# Substitutions in a helical minibinder against an acetyltransferase

The target is an acetyltransferase, or possibly one domain of it, and the binder is a helical miniprotein of 78 residues.

Target sequence: MLNGQYYNAFDQELLKDREIAKQLCKKLNNLEDGSQLERVKIIKTLLQTDQECWIESPFRCDYGYNIEIGDNFYANFGCVILDCNKVKIGDNVKFGPNVQVYTATHPTDVTDRIAGKEMAYPIEIGDNVWIGGSSIILPGVTIGKNTTIGAGSIVTKDIPDNVVAVGNPCRVIKEIN

Starting binder: GGEFLEELMRLDPGVNETDQEKWFLANFLVNMESAEPGDREARARKILSNPNKRERLGAIAARADPELASLFEAFVRQ

The site combines a helix of the target, bearing Q36, L37, V40, K41 and K44, with an adjoining stretch of loop and strand. That stretch is rich in acids (D50, E52, E56, D71) and includes the aromatics W54 and Y74. The binder lays helix 2 across the site and reaches the acids from helix 4.

All structures and binding outcomes here are computed, and none has been measured. Each candidate is built on the incumbent, the best design so far, and compared with it.

## N27Q, N31S and K53R

On binder helix 2, N27 hydrogen-bonds to target K44 and the C53 backbone, and N31 to target K44 and the D50 backbone. On helix 4, K53 forms salt bridges with target E52 and D71. Per the model, binding drops sharply with these substitutions.

The candidate cannot be placed reliably on the target. Changing the reach of both asparagines may break their hydrogen bonds, though K53R could also contribute.

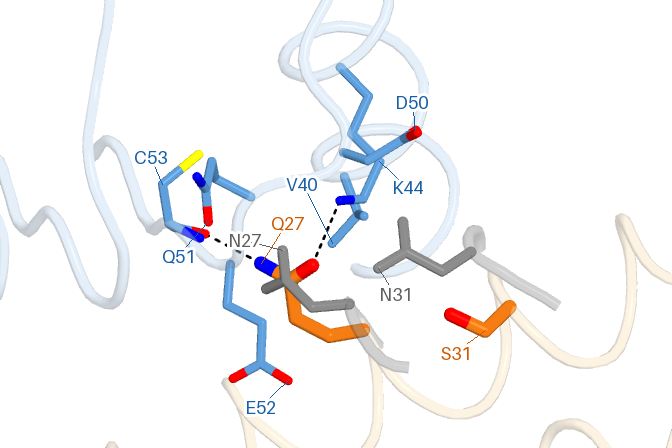
N27Q and N31S near target K44, D50 and C53, with old side chains in gray, new ones in orange and target residues in blue. In every panel, a dashed line is a polar contact in that particular model; the text goes by what most predictions agree on, which may be fewer bonds.

## E33Q

Binder E33, on helix 2, pairs with target K41. Replacing it with its uncharged amide is predicted to leave binding about the same.

Q33 gives up the salt bridge and only grazes target L37. That ion pair seems to be worth little, as is common where water competes for the charges. The incumbent keeps E33.

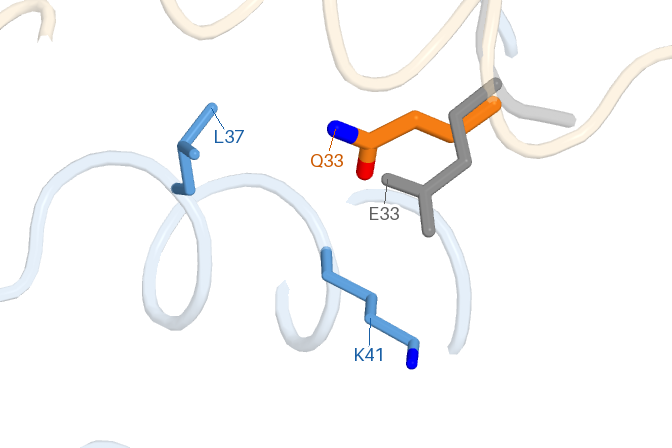
E33Q beside target L37 and K41.

## V30I

Binder V30 sits against L37, V40, K41 and K44 on the target helix. With isoleucine introduced, predicted affinity holds roughly steady.

I30 touches the same residues. Binder A26 picks up target V40, while the salt bridge from binder E33 to target K41 lapses. There appears to be room for an extra methyl group but no net reward, and valine stays.

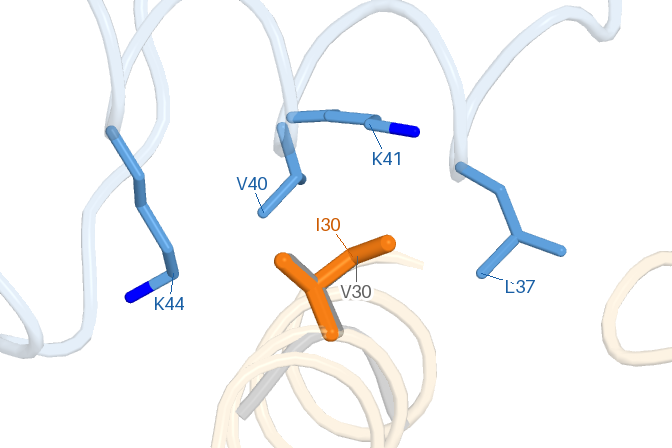
V30I against target L37, V40, K41 and K44.

## W23R

Binder W23, on helix 2, rests on target W54 and Y74. The arginine candidate is a stronger predicted hit and becomes the incumbent.

R23 leaves target Y74 but still lies against W54, and it adds a salt bridge to target E56. Binder K22 also comes into contact with target Q36. Arginine probably suits this spot because it can pack along an aromatic ring while presenting a positive charge to the neighboring acid.

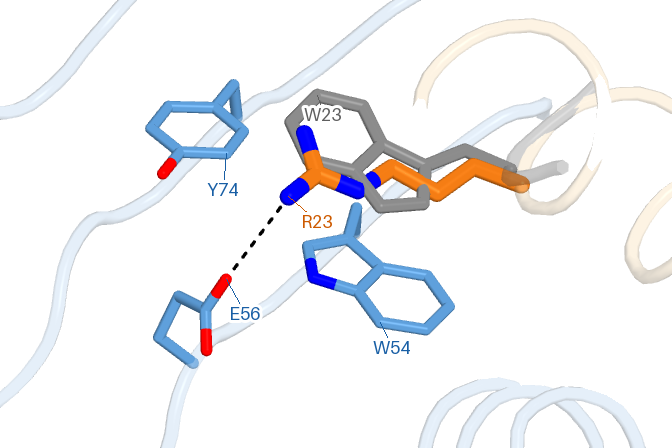
W23R with target W54, E56 and Y74.

## E33W, K53R and R56I

In this incumbent, binder E33 only brushes target K41. Binder K53 pairs with target E52 and D71, and binder R56 with target E52. The modeled complex suggests that these substitutions greatly loosen binding.

The binder shifts on the target. W33 lies against target L37 and K41, and R53 retains the lysine's partners, but I56 makes no lasting contact. Losing a charge beside target E52 is a plausible cause, although the bulky tryptophan might also displace the binder.

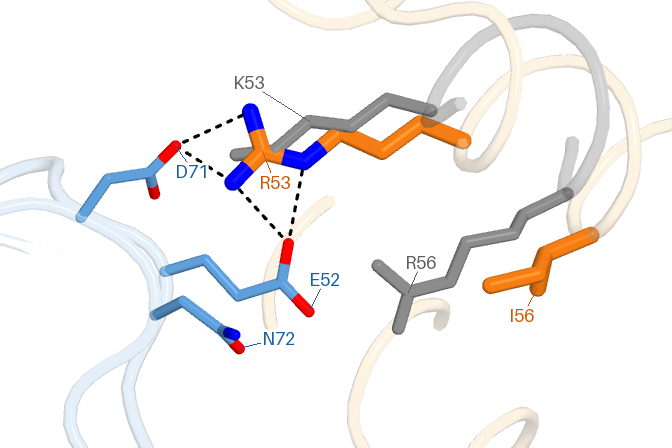
K53R and R56I near target E52, D71 and N72.

## K22V, V30T and R56G

Binder K22 touches target Q36, V30 rests on target V40 and K41, and R56 pairs with target E52. This combination is expected to leave the binder holding the target less tightly.

V22 and T30 preserve those contacts, with T30 also reaching target K44 and binder R23 reaching target Y74. G56, however, has no side chain to offer the acid. The missing salt bridge, glycine's poor fit to a helix and a hydroxyl on a greasy patch could each cost something.

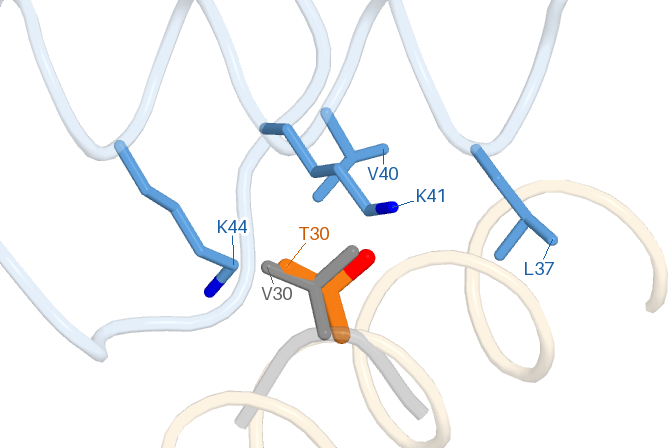
V30T against target L37, V40, K41 and K44.

## R23W, N31D and A74S

Binder R23 engages target W54 and E56, and N31 hydrogen-bonds to target K44 and the D50 backbone. Binder A74, on helix 5, is off the interface. Per the model, binding moves downward.

W23 recovers target Y74 at the expense of the E56 salt bridge. D31 pairs with target K44 but cannot donate a hydrogen bond to the backbone, and binder N27 loses its hold on that lysine. S74 makes no steady contact. Undoing W23R probably explains some of the decline, and the disturbance around target K44 may add to it.

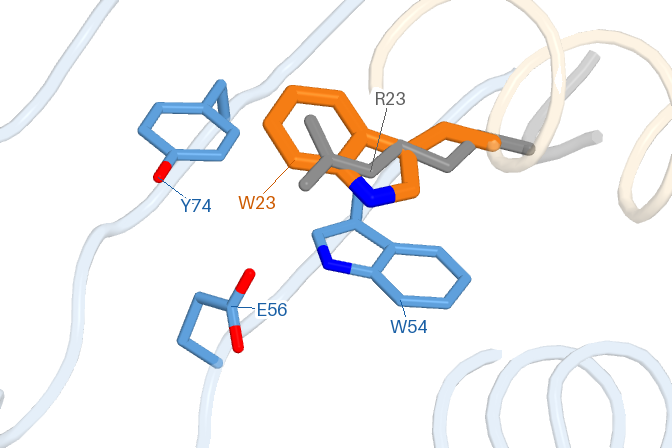
R23W with target W54, E56 and Y74.

## N27M

Binder N27 nestles among target V40, K44 and E52, hydrogen-bonding to K44 and the C53 backbone. For this binder, methionine is predicted to hinder binding severely.

No dependable binding geometry emerges. Because the substitution comes alone, it shows that the position itself matters. Methionine is longer and lacks the amide, so the pocket likely needs a compact side chain that can hydrogen-bond.

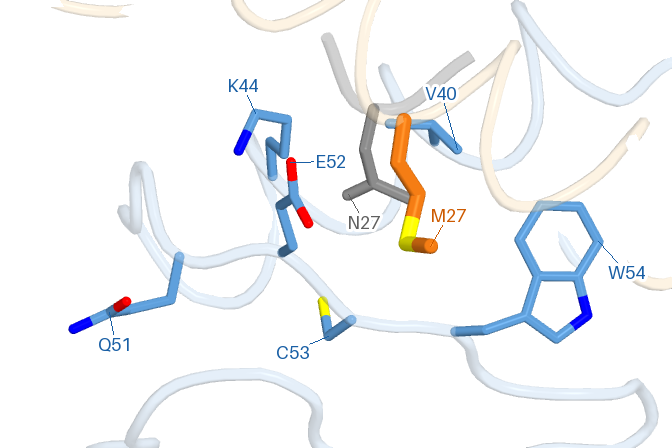
N27M near target V40, K44, E52 and C53.

## R23K, F24Y and K53R

Binder R23 contacts target W54 and E56, F24 skims target E52, and K53 pairs with target E52 and D71. With these conservative substitutions introduced, computed affinity falls steeply.

K23 and R53 keep the same partners, and Y24 settles against target E52, so the contacts do not explain the result. K53R has appeared in other poorly faring candidates, but never alone, which makes it only a suspect.

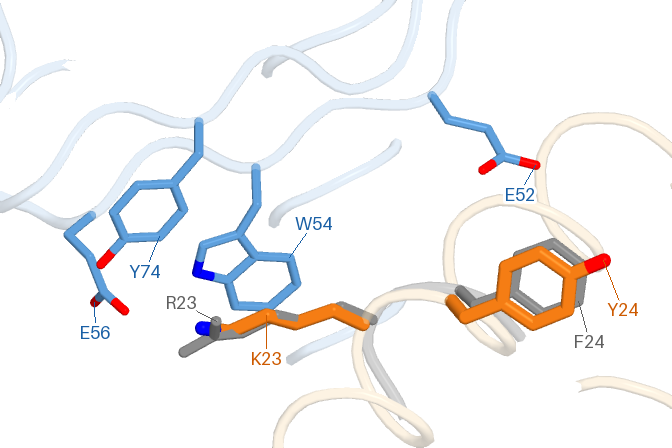
R23K and F24Y with target E52, W54, E56 and Y74.

## N27D, P66S and A69R

Binder N27 bonds to target K44 and the C53 backbone, while P66 and A69, on helix 5, have no stable target contacts. This candidate is a weaker predicted hit than the incumbent.

D27, nearly the same shape as asparagine, keeps a hydrogen bond to the target C53 backbone and forms a salt bridge with target K44. It also brings a negative charge against target E52, which may outweigh that gain. S66 and R69 stay off the target but could affect the fold.

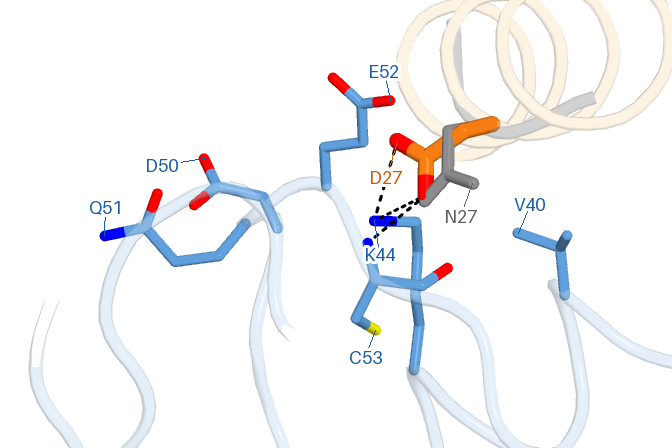
N27D near target V40, K44, E52 and C53.

## P13W, N27E and V30W

Binder P13, in a loop, touches target L37. N27 occupies its polar pocket, and V30 lies on target V40 and K41. The modeled complex points to much looser binding.

W13 finds no steady partner. E27 pairs with target K44 but loses the C53 backbone and sits near the like charge of E52. W30 spreads to target K44 and D50, and binder N31 loses its hydrogen bonds to both. Oversized side chains seem to crowd out the polar network.

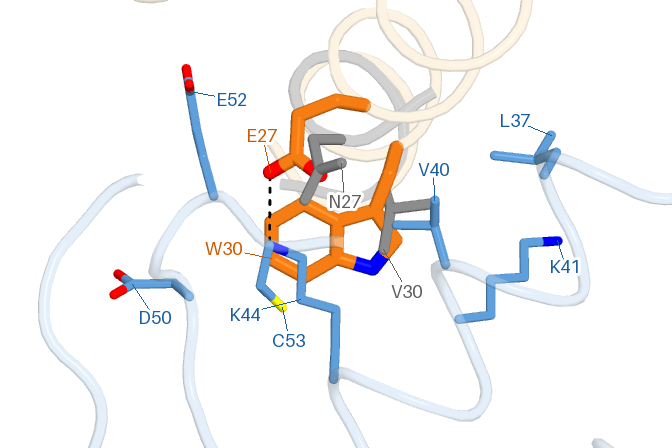
N27E and V30W near target V40, K41, K44, D50 and E52.

## E7R, Q20E and E21Q

Binder E7, on helix 1, and Q20 and E21, on helix 2, have no lasting contact with the target. Together, these substitutions are predicted to leave the binder gripping more tightly, and the candidate becomes the incumbent.

R7 and Q21 remain off the interface, and E20 actually approaches the like charge of target E52. Binder F24 now packs against that glutamate and binder N27 adds a backbone hydrogen bond to target K44, while binder P13 leaves target L37. The new side chains' contacts do not account for the gain. Helix 2 may be seated slightly differently, but no single substitution can be credited.

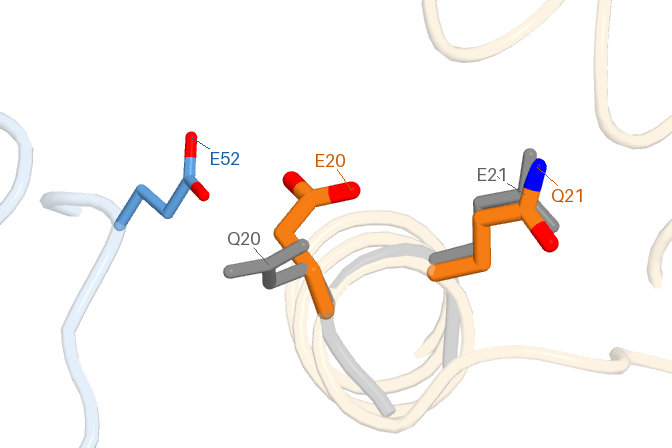
Q20E and E21Q with target E52.

## K46Q

Binder K46 lies on helix 3, clear of the target. Per the model, glutamine moves binding neither up nor down to any real extent.

Q46 is also out of contact, so the charge here appears unimportant. The incumbent keeps its lysine.

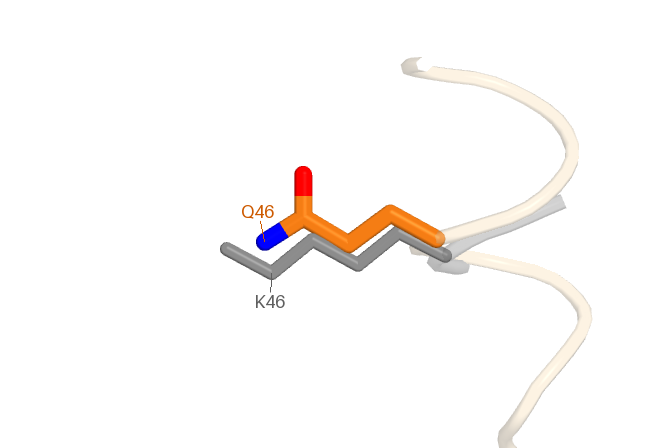
K46Q, with no target residue near enough to be drawn.

## K22H, R23V and R56H

Binder K22 touches target Q36, R23 engages target W54 and E56, and R56 pairs with target E52. For this binder, the combination is predicted to hinder binding badly.

Neither histidine holds a contact, and V23 retains only target W54. Binder T18 and P13 gain contacts with target W54 and L37, respectively, but binder N27 loses its backbone bond to target K44. Stripping positive charge from opposite the acidic patch is the likeliest explanation.

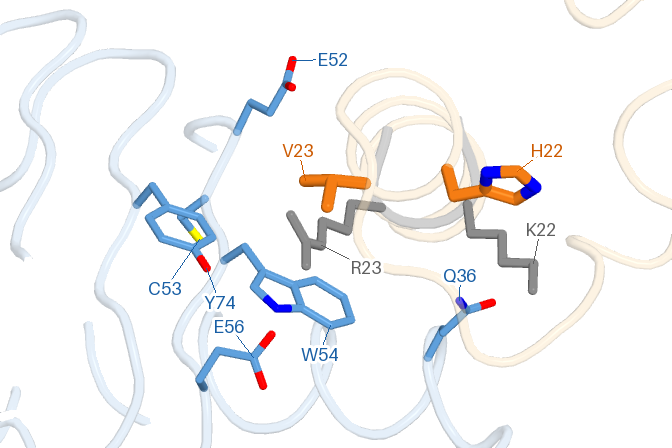
R23V and K22H with target Q36, W54 and E56.

## V30L, N31P and R56M

Binder V30 covers target L37, V40 and K41, N31 bonds to target K44 and the D50 backbone, and R56 pairs with target E52. With these substitutions introduced, predicted affinity falls a long way.

L30 loses target L37, and both P31 and M56 disengage. Proline lacks asparagine's side-chain amide and probably distorts helix 2, while methionine cannot replace a salt bridge. Their separate costs are unresolved.

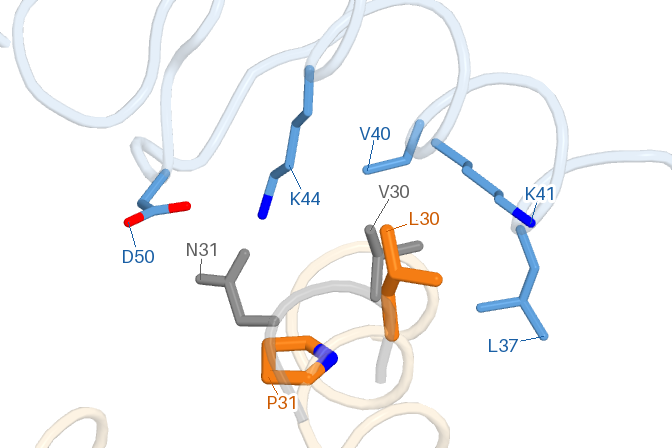
V30L and N31P near target L37, V40, K41, K44 and D50.

## The final design

The best design carries W23R together with E7R, Q20E and E21Q. It is predicted to bind far better than the starting binder, with a confidently modeled interface.

Final binder: GGEFLERLMRLDPGVNETDEQKRFLANFLVNMESAEPGDREARARKILSNPNKRERLGAIAARADPELASLFEAFVRQ

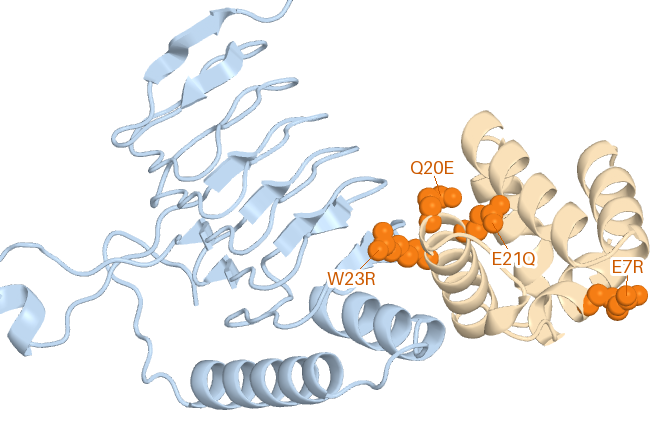
The final complex, with the target in pale blue, the binder in pale orange and side chains that differ from the start as orange spheres.

## What this target wants from a binder

The predictions favor a helix with a compact polar center. Binder N27 bonds to target K44 and the C53 backbone, and every candidate replacing it fares worse. Binder N31 extends that network to the target D50 backbone and looks worth keeping, though it is never changed alone. Alongside, binder A26, L29 and V30 cover the target's nonpolar L37 and V40 patch, with isoleucine about as good as valine at binder position 30.

Opposite the acids, the models favor positive charge. The clearest case is binder R23, which serves both target W54 and E56. Binder K53 and R56 pair with target E52, and K53 with D71 as well. Candidates altering either always decline, although always alongside other substitutions.

Binder E33 and K46 tolerate glutamine, and substitutions outside the direct contacts can still improve predicted binding. The predictions argue against long or acidic side chains at binder position 27, great bulk at 30, proline at 31 and loss of either arginine facing the acidic patch.